Target, a carboxypeptidase regulatory-like domain-containing protein from Pirellulaceae: MQATTSHPIGYWLIVGLLAFSFGCSGDSIDPEYKPVTGTVTLDGQPLANAQVSFVPFEAGSSGAGFTDQDGVYRLYYAARRPGAKMGENKVFITKEKPLTSKRGEFSRMSESDLELLPARYNRRTELTANVTDQTNVIDFELKSK

Starting design, an 86-residue helical minibinder: SDELFSPAFMENRFKDIEELLEEVEAYVEAVEEEGEEPNELVIDHLFKRANRNQFVIKAYLEESDDEEAKELYDRLEEAKFRLSDL

A model of the two together, with the target as the first chain:
Amino acid sequence: MQATTSHPIGYWLIVGLLAFSFGCSGDSIDPEYKPVTGTVTLDGQPLANAQVSFVPFEAGSSGAGFTDQDGVYRLYYAARRPGAKMGENKVFITKEKPLTSKRGEFSRMSESDLELLPARYNRRTELTANVTDQTNVIDFELKSK
Amino acid sequence: SDELFSPAFMENRFKDIEELLEEVEAYVEAVEEEGEEPNELVIDHLFKRANRNQFVIKAYLEESDDEEAKELYDRLEEAKFRLSDL
């Protein structure tokens, strides 16, 4: 699994070490990242505790966040750095199923056992969003079927 | 005006993290002690969930000095290590 082997402690430390080059200035607002907020509904109802990720088609960091009780999300691309990369982004929305009732069945689990939402919103996402230098309020009205 | 780090939001995040940590423990036990064959989909799923929660917790800790959040962050890091060791 590439993702599991590529995320030991060193990845995040490398980001921190890059800030050493300019110390105080390396932490400023990056003009390529713009605030993004919005709402997520599933079948017309607010979808709480879902994760929303914007992955830029161009190079750059992803923006991510969780929806609150009203289905509202706000993206961050790094600690204390709100937003997502300007331009086109692929959007992934996930809501995990609990695993505690699946003891003894883990070896046979498929993606549909792990993910509440249809694949067209996550591993096979059809969602995109264009982040602009204007106000970005981007809503997602999902369907369970 | 909606704050994603409100007390109610963070309470739900902490609850979800505790549930995730319990799920990781149950899965590691299923593989290591009960002999279930490792499933890369489950490993990847749990690992990514841990990463996602750590991202939010780290952002929250930039604006707070919450000891529970610090502890949960560390427990998520250990959970990721255990998953990668399967």

The target site combines a strand surface bearing Asn49, Gln51, Phe66 and Tyr76 with a long loop, where hydrophobic Leu99, Phe106 and Met109 mix with basic Lys102, Arg103 and Arg108. The binder meets it mainly through helices 1 and 2 and the loop between them. All structures and binding changes here are computational predictions, not observations. Each variant is compared with the parent sequence, the best design so far.

## Variant 1

Problem: What does A26D do in binder helix 1?

Solution: It is predicted to improve binding. Ala26 only grazes target Arg103 and Phe106, whereas Asp26 rests against Arg103 and forms a salt bridge, which probably explains the gain. A26D joins the parent sequence.

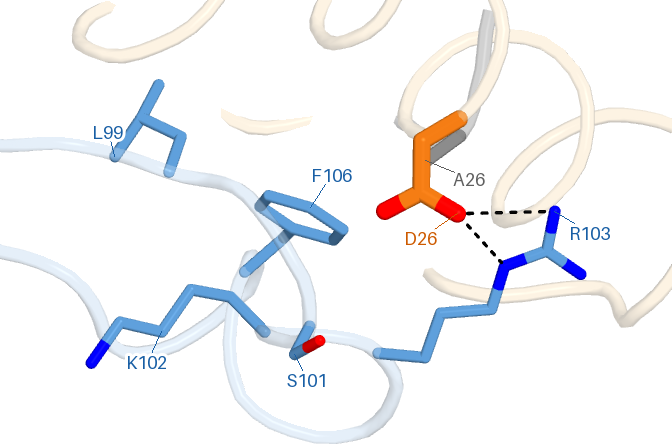
A26D, with the old side chain gray, the new one orange, and target residues including Arg103 and Phe106 blue. Throughout, dashed lines are the polar contacts of just the one model drawn; the discussion ignores those that don't recur across predictions.

## Variant 2

Problem: How does L4M fare in the binder's opening loop?

Solution: Predicted binding is essentially unchanged. Leu4 lies against target Arg74 and Tyr76; Met4 keeps only Tyr76 but adds a backbone hydrogen bond to it, perhaps offsetting packing lost here and elsewhere. Leu4 stays.

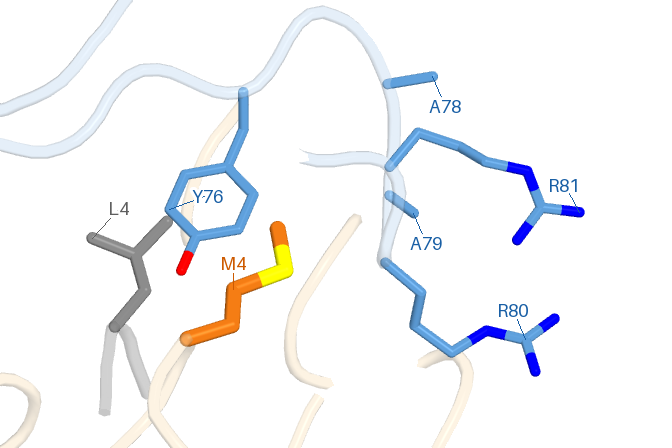
L4M near target Tyr76 and Arg80, with the old binder overlaid on the new pose.

## Variant 3

Problem: What about a small polar residue there, L4S?

Solution: The modelled interaction gets weaker. Ser4 hydrogen-bonds to target Arg74 and Tyr76 but gives up leucine's packing. Since methionine is tolerated, nonpolar bulk seems to matter more here.

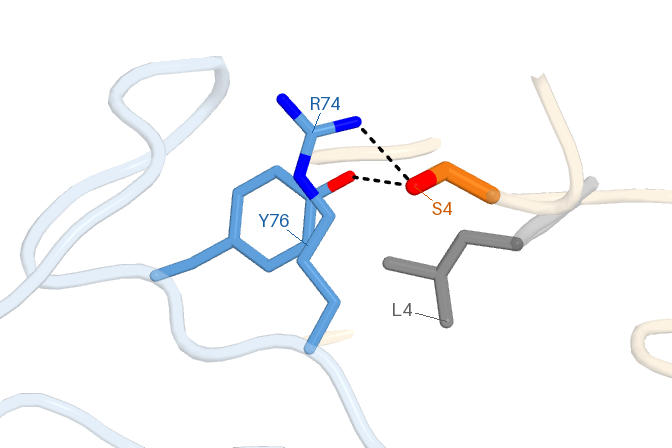
L4S beside target Arg74 and Tyr76.

## Variant 4

Problem: E40D shortens an acid in binder helix 2. What follows?

Solution: The replacement is predicted to be harmless. Neither side chain holds a lasting contact with the target, and the parent sequence keeps Glu40.

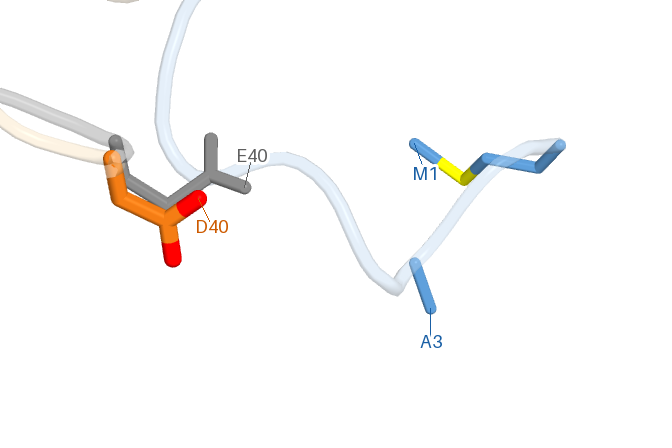
E40D with target Met1 and Ala3.

## Variant 5

Problem: What happens when F47M removes a ring from binder helix 2?

Solution: The prediction is about level. Neither Phe47 nor Met47 steadily engages the target, so the ring appears dispensable to the interface. Phe47 remains.

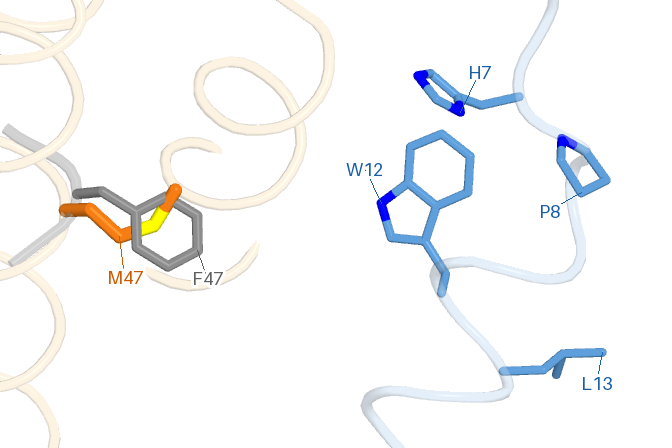
F47M with target Pro8, Trp12 and Leu13.

## Variant 6

Problem: How does N39L affect the loop before binder helix 2?

Solution: It is predicted to impair binding severely. Asn39 hydrogen-bonds to the target backbone at Phe106 and Met109 and touches Ser107. The variant cannot be placed reliably, plausibly because leucine's side chain cannot form such bonds.

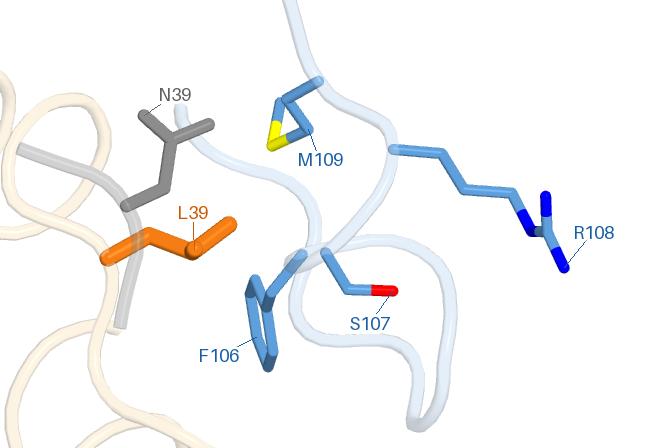
N39L beside target Phe106, Ser107 and Met109.

## Variant 7

Problem: E23K reverses a charge in binder helix 1. With what result?

Solution: The variant is a far poorer predicted binder. Lys23 keeps glutamate's packing and hydrogen bond to the backbone of target Leu99, and even reaches Phe106. Elsewhere, contacts with target Ser107 grow while packing against Arg103 and Leu99 thins. This mixed picture explains little; repulsion from the basic target loop may be responsible.

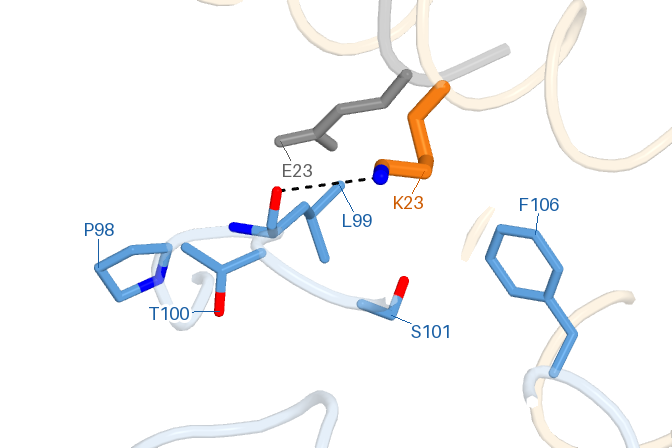
E23K beside target Leu99 and Phe106.

## Variant 8

Problem: What does E77N do in binder helix 3?

Solution: It comes out behind in the prediction. Neither residue has a stable target contact, so the contacts do not explain the loss.

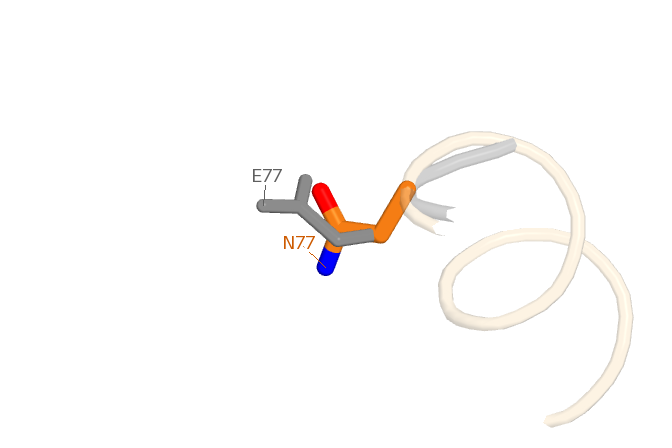
E77N, with the old binder overlaid on the new pose and no target residue near enough to draw.

## Variant 9

Problem: What is the effect of L41G, early in binder helix 2?

Solution: The modelled interaction gets much weaker. Leu41 leans on target Ser110, and with glycine no dependable arrangement emerges. Glycine removes that packing and may also loosen the helix.

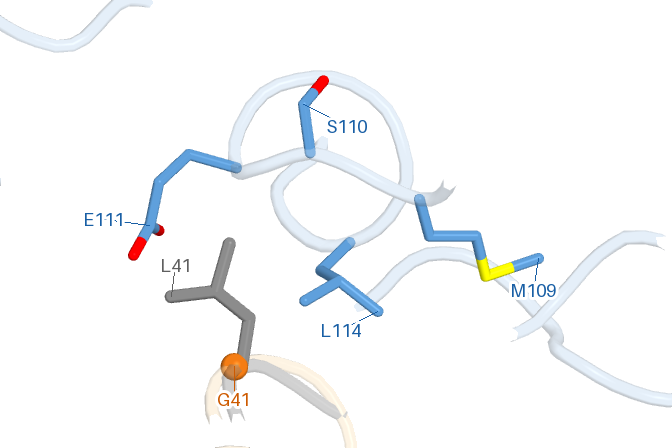
L41G overlaid on the earlier pose, near target Ser110, Glu111 and Leu114.

## Variant 10

Problem: How does E36D fare in the loop after binder helix 1?

Solution: It is predicted to be very harmful. Glu36 nestles against target Gly104 and Phe106 and hydrogen-bonds to their backbone; Asp36 retains only the Gly104 bond. With charge unchanged, shorter reach is the likely cause.

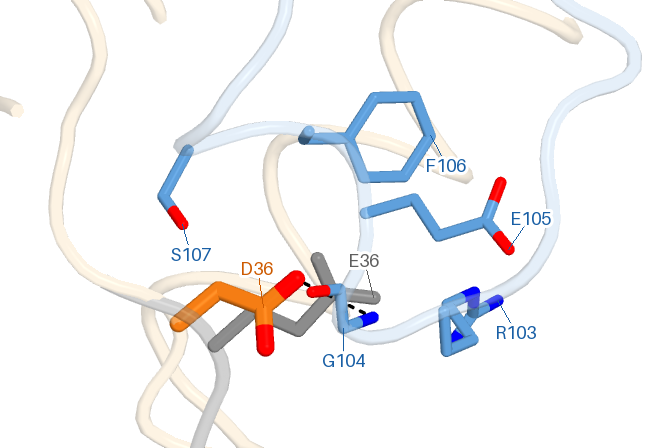
E36D beside target Gly104 and Phe106.

## Variant 11

Problem: What if E23Q makes binder position 23 neutral?

Solution: It is predicted to impair binding. Gln23 still touches target Leu99 but loses the hydrogen bond to its backbone. Lysine keeps that bond yet fares worse, so the order of glutamate, glutamine, then lysine suggests a preference for negative charge.

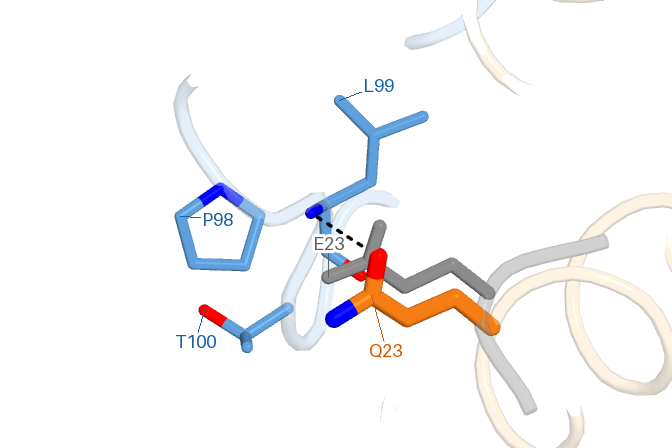
E23Q beside target Pro98, Leu99 and Thr100.

## Variant 12

Problem: What comes of L46S in binder helix 2?

Solution: The variant falls far behind in the prediction. Leu46 sits against target Leu99, while the serine variant has no trustworthy placement. A small hydroxyl-bearing side chain presumably cannot sustain this hydrophobic pairing.

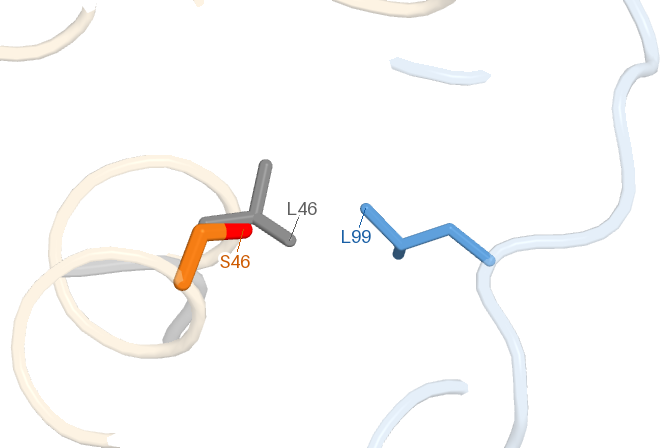
L46S beside target Leu99.

## Variant 13

Problem: How does V42K behave, one helical turn earlier?

Solution: Predicted binding drops sharply. Val42 meets target Met109, and with lysine the complex becomes uncertain. A long, charged side chain is probably costly to bury against this nonpolar patch.

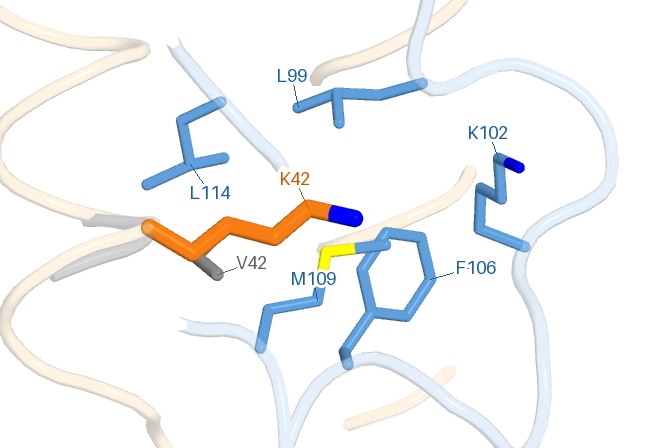
V42K overlaid on the earlier pose, near target Leu99, Phe106 and Met109.

## Variant 14

Problem: What does R13I change in binder helix 1?

Solution: It makes a much poorer predicted binder. Arg13 hydrogen-bonds to target Asn49 and lies against Phe66. Ile13 holds neither contact, and binder Phe9 also loses target Phe66. Both arginine's length and its polar tip may matter.

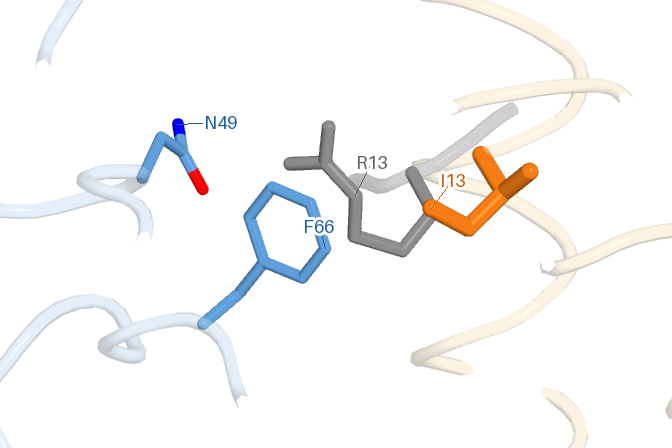
R13I with target Asn49 and Phe66.

## Variant 15

Problem: E40R reverses a charge in binder helix 2. What follows?

Solution: The modelled interaction stays about the same. Glu40 has no steady partner and Arg40 merely brushes target Pro8, suggesting, as E40D does, a permissive position. The replacement is not kept.

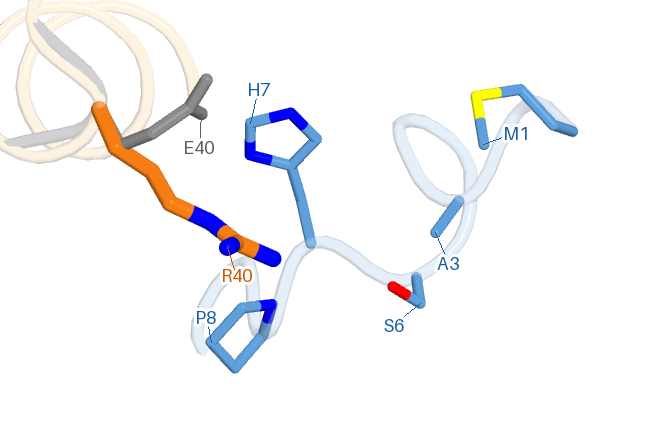
E40R with target Ser6, His7 and Pro8.

## Variant 16

Problem: What happens when E19Q removes a charge from binder helix 1?

Solution: It comes out ahead in the prediction. Neither residue steadily contacts the target. Binder Glu62 gains packing against target Ala79, but does so in E40R without benefit, so the contacts leave the gain unexplained. E19Q joins the parent sequence.

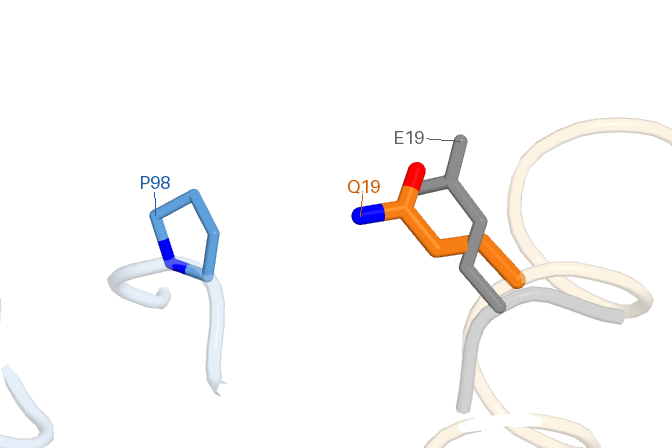
E19Q with target Pro98.

## Variant 17

Problem: How does E63D fare in the loop after binder helix 2?

Solution: Predicted binding is about equal. Glu63 scarcely reaches target Arg80, while Asp63 lies against it and forms a salt bridge. Competition from water may make this pairing worth little. Glu63 stays.

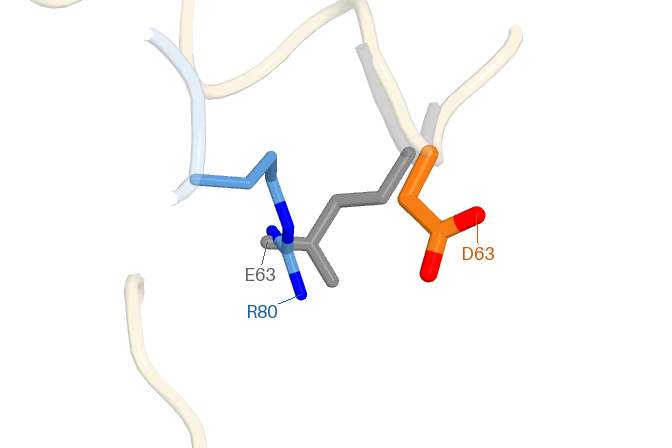
E63D beside target Arg80.

## The final design

The best design carries E19Q+A26D and is a far better predicted binder than the start, with a confidently modelled interface.

Final sequence: SDELFSPAFMENRFKDIEQLLEEVEDYVEAVEEEGEEPNELVIDHLFKRANRNQFVIKAYLEESDDEEAKELYDRLEEAKFRLSDL

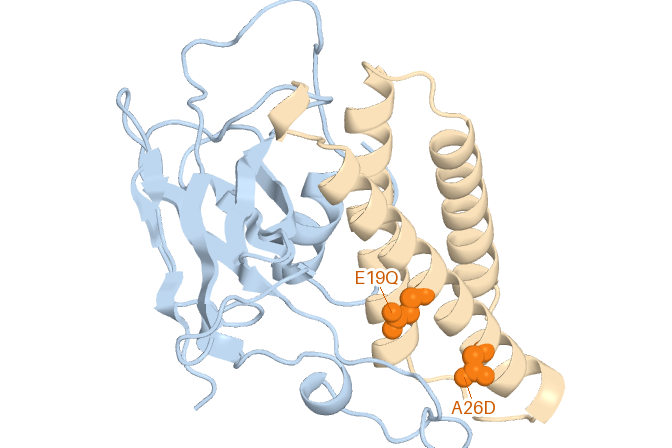
The final complex, with the target pale blue, the binder pale orange and the E19Q+A26D side chains as orange spheres.

Along the target's long loop, the predictions favor acids and precisely placed hydrogen bonds. Binder Asp26 joins Glu29 and Glu34 around target Arg103, while binder Glu23, Glu36 and Asn39 bond to the target backbone. Beside them, hydrophobic binder residues Leu41, Val42 and Leu46 cover target Ser110, Met109 and Leu99, respectively.

On the strand surface, they favor a long, polar-tipped binder Arg13 against target Asn49 and Phe66, and nonpolar bulk at binder position 4 against target Tyr76. Binder positions 40, 47 and 63 tolerate the replacements tried, and Gln19 and Glu77 are preferred for unclear reasons. The predictions argue against removing the acid at binder position 23, shortening Glu36, making Asn39 or Arg13 hydrophobic, or putting tiny or charged residues into the hydrophobic patch of helix 2.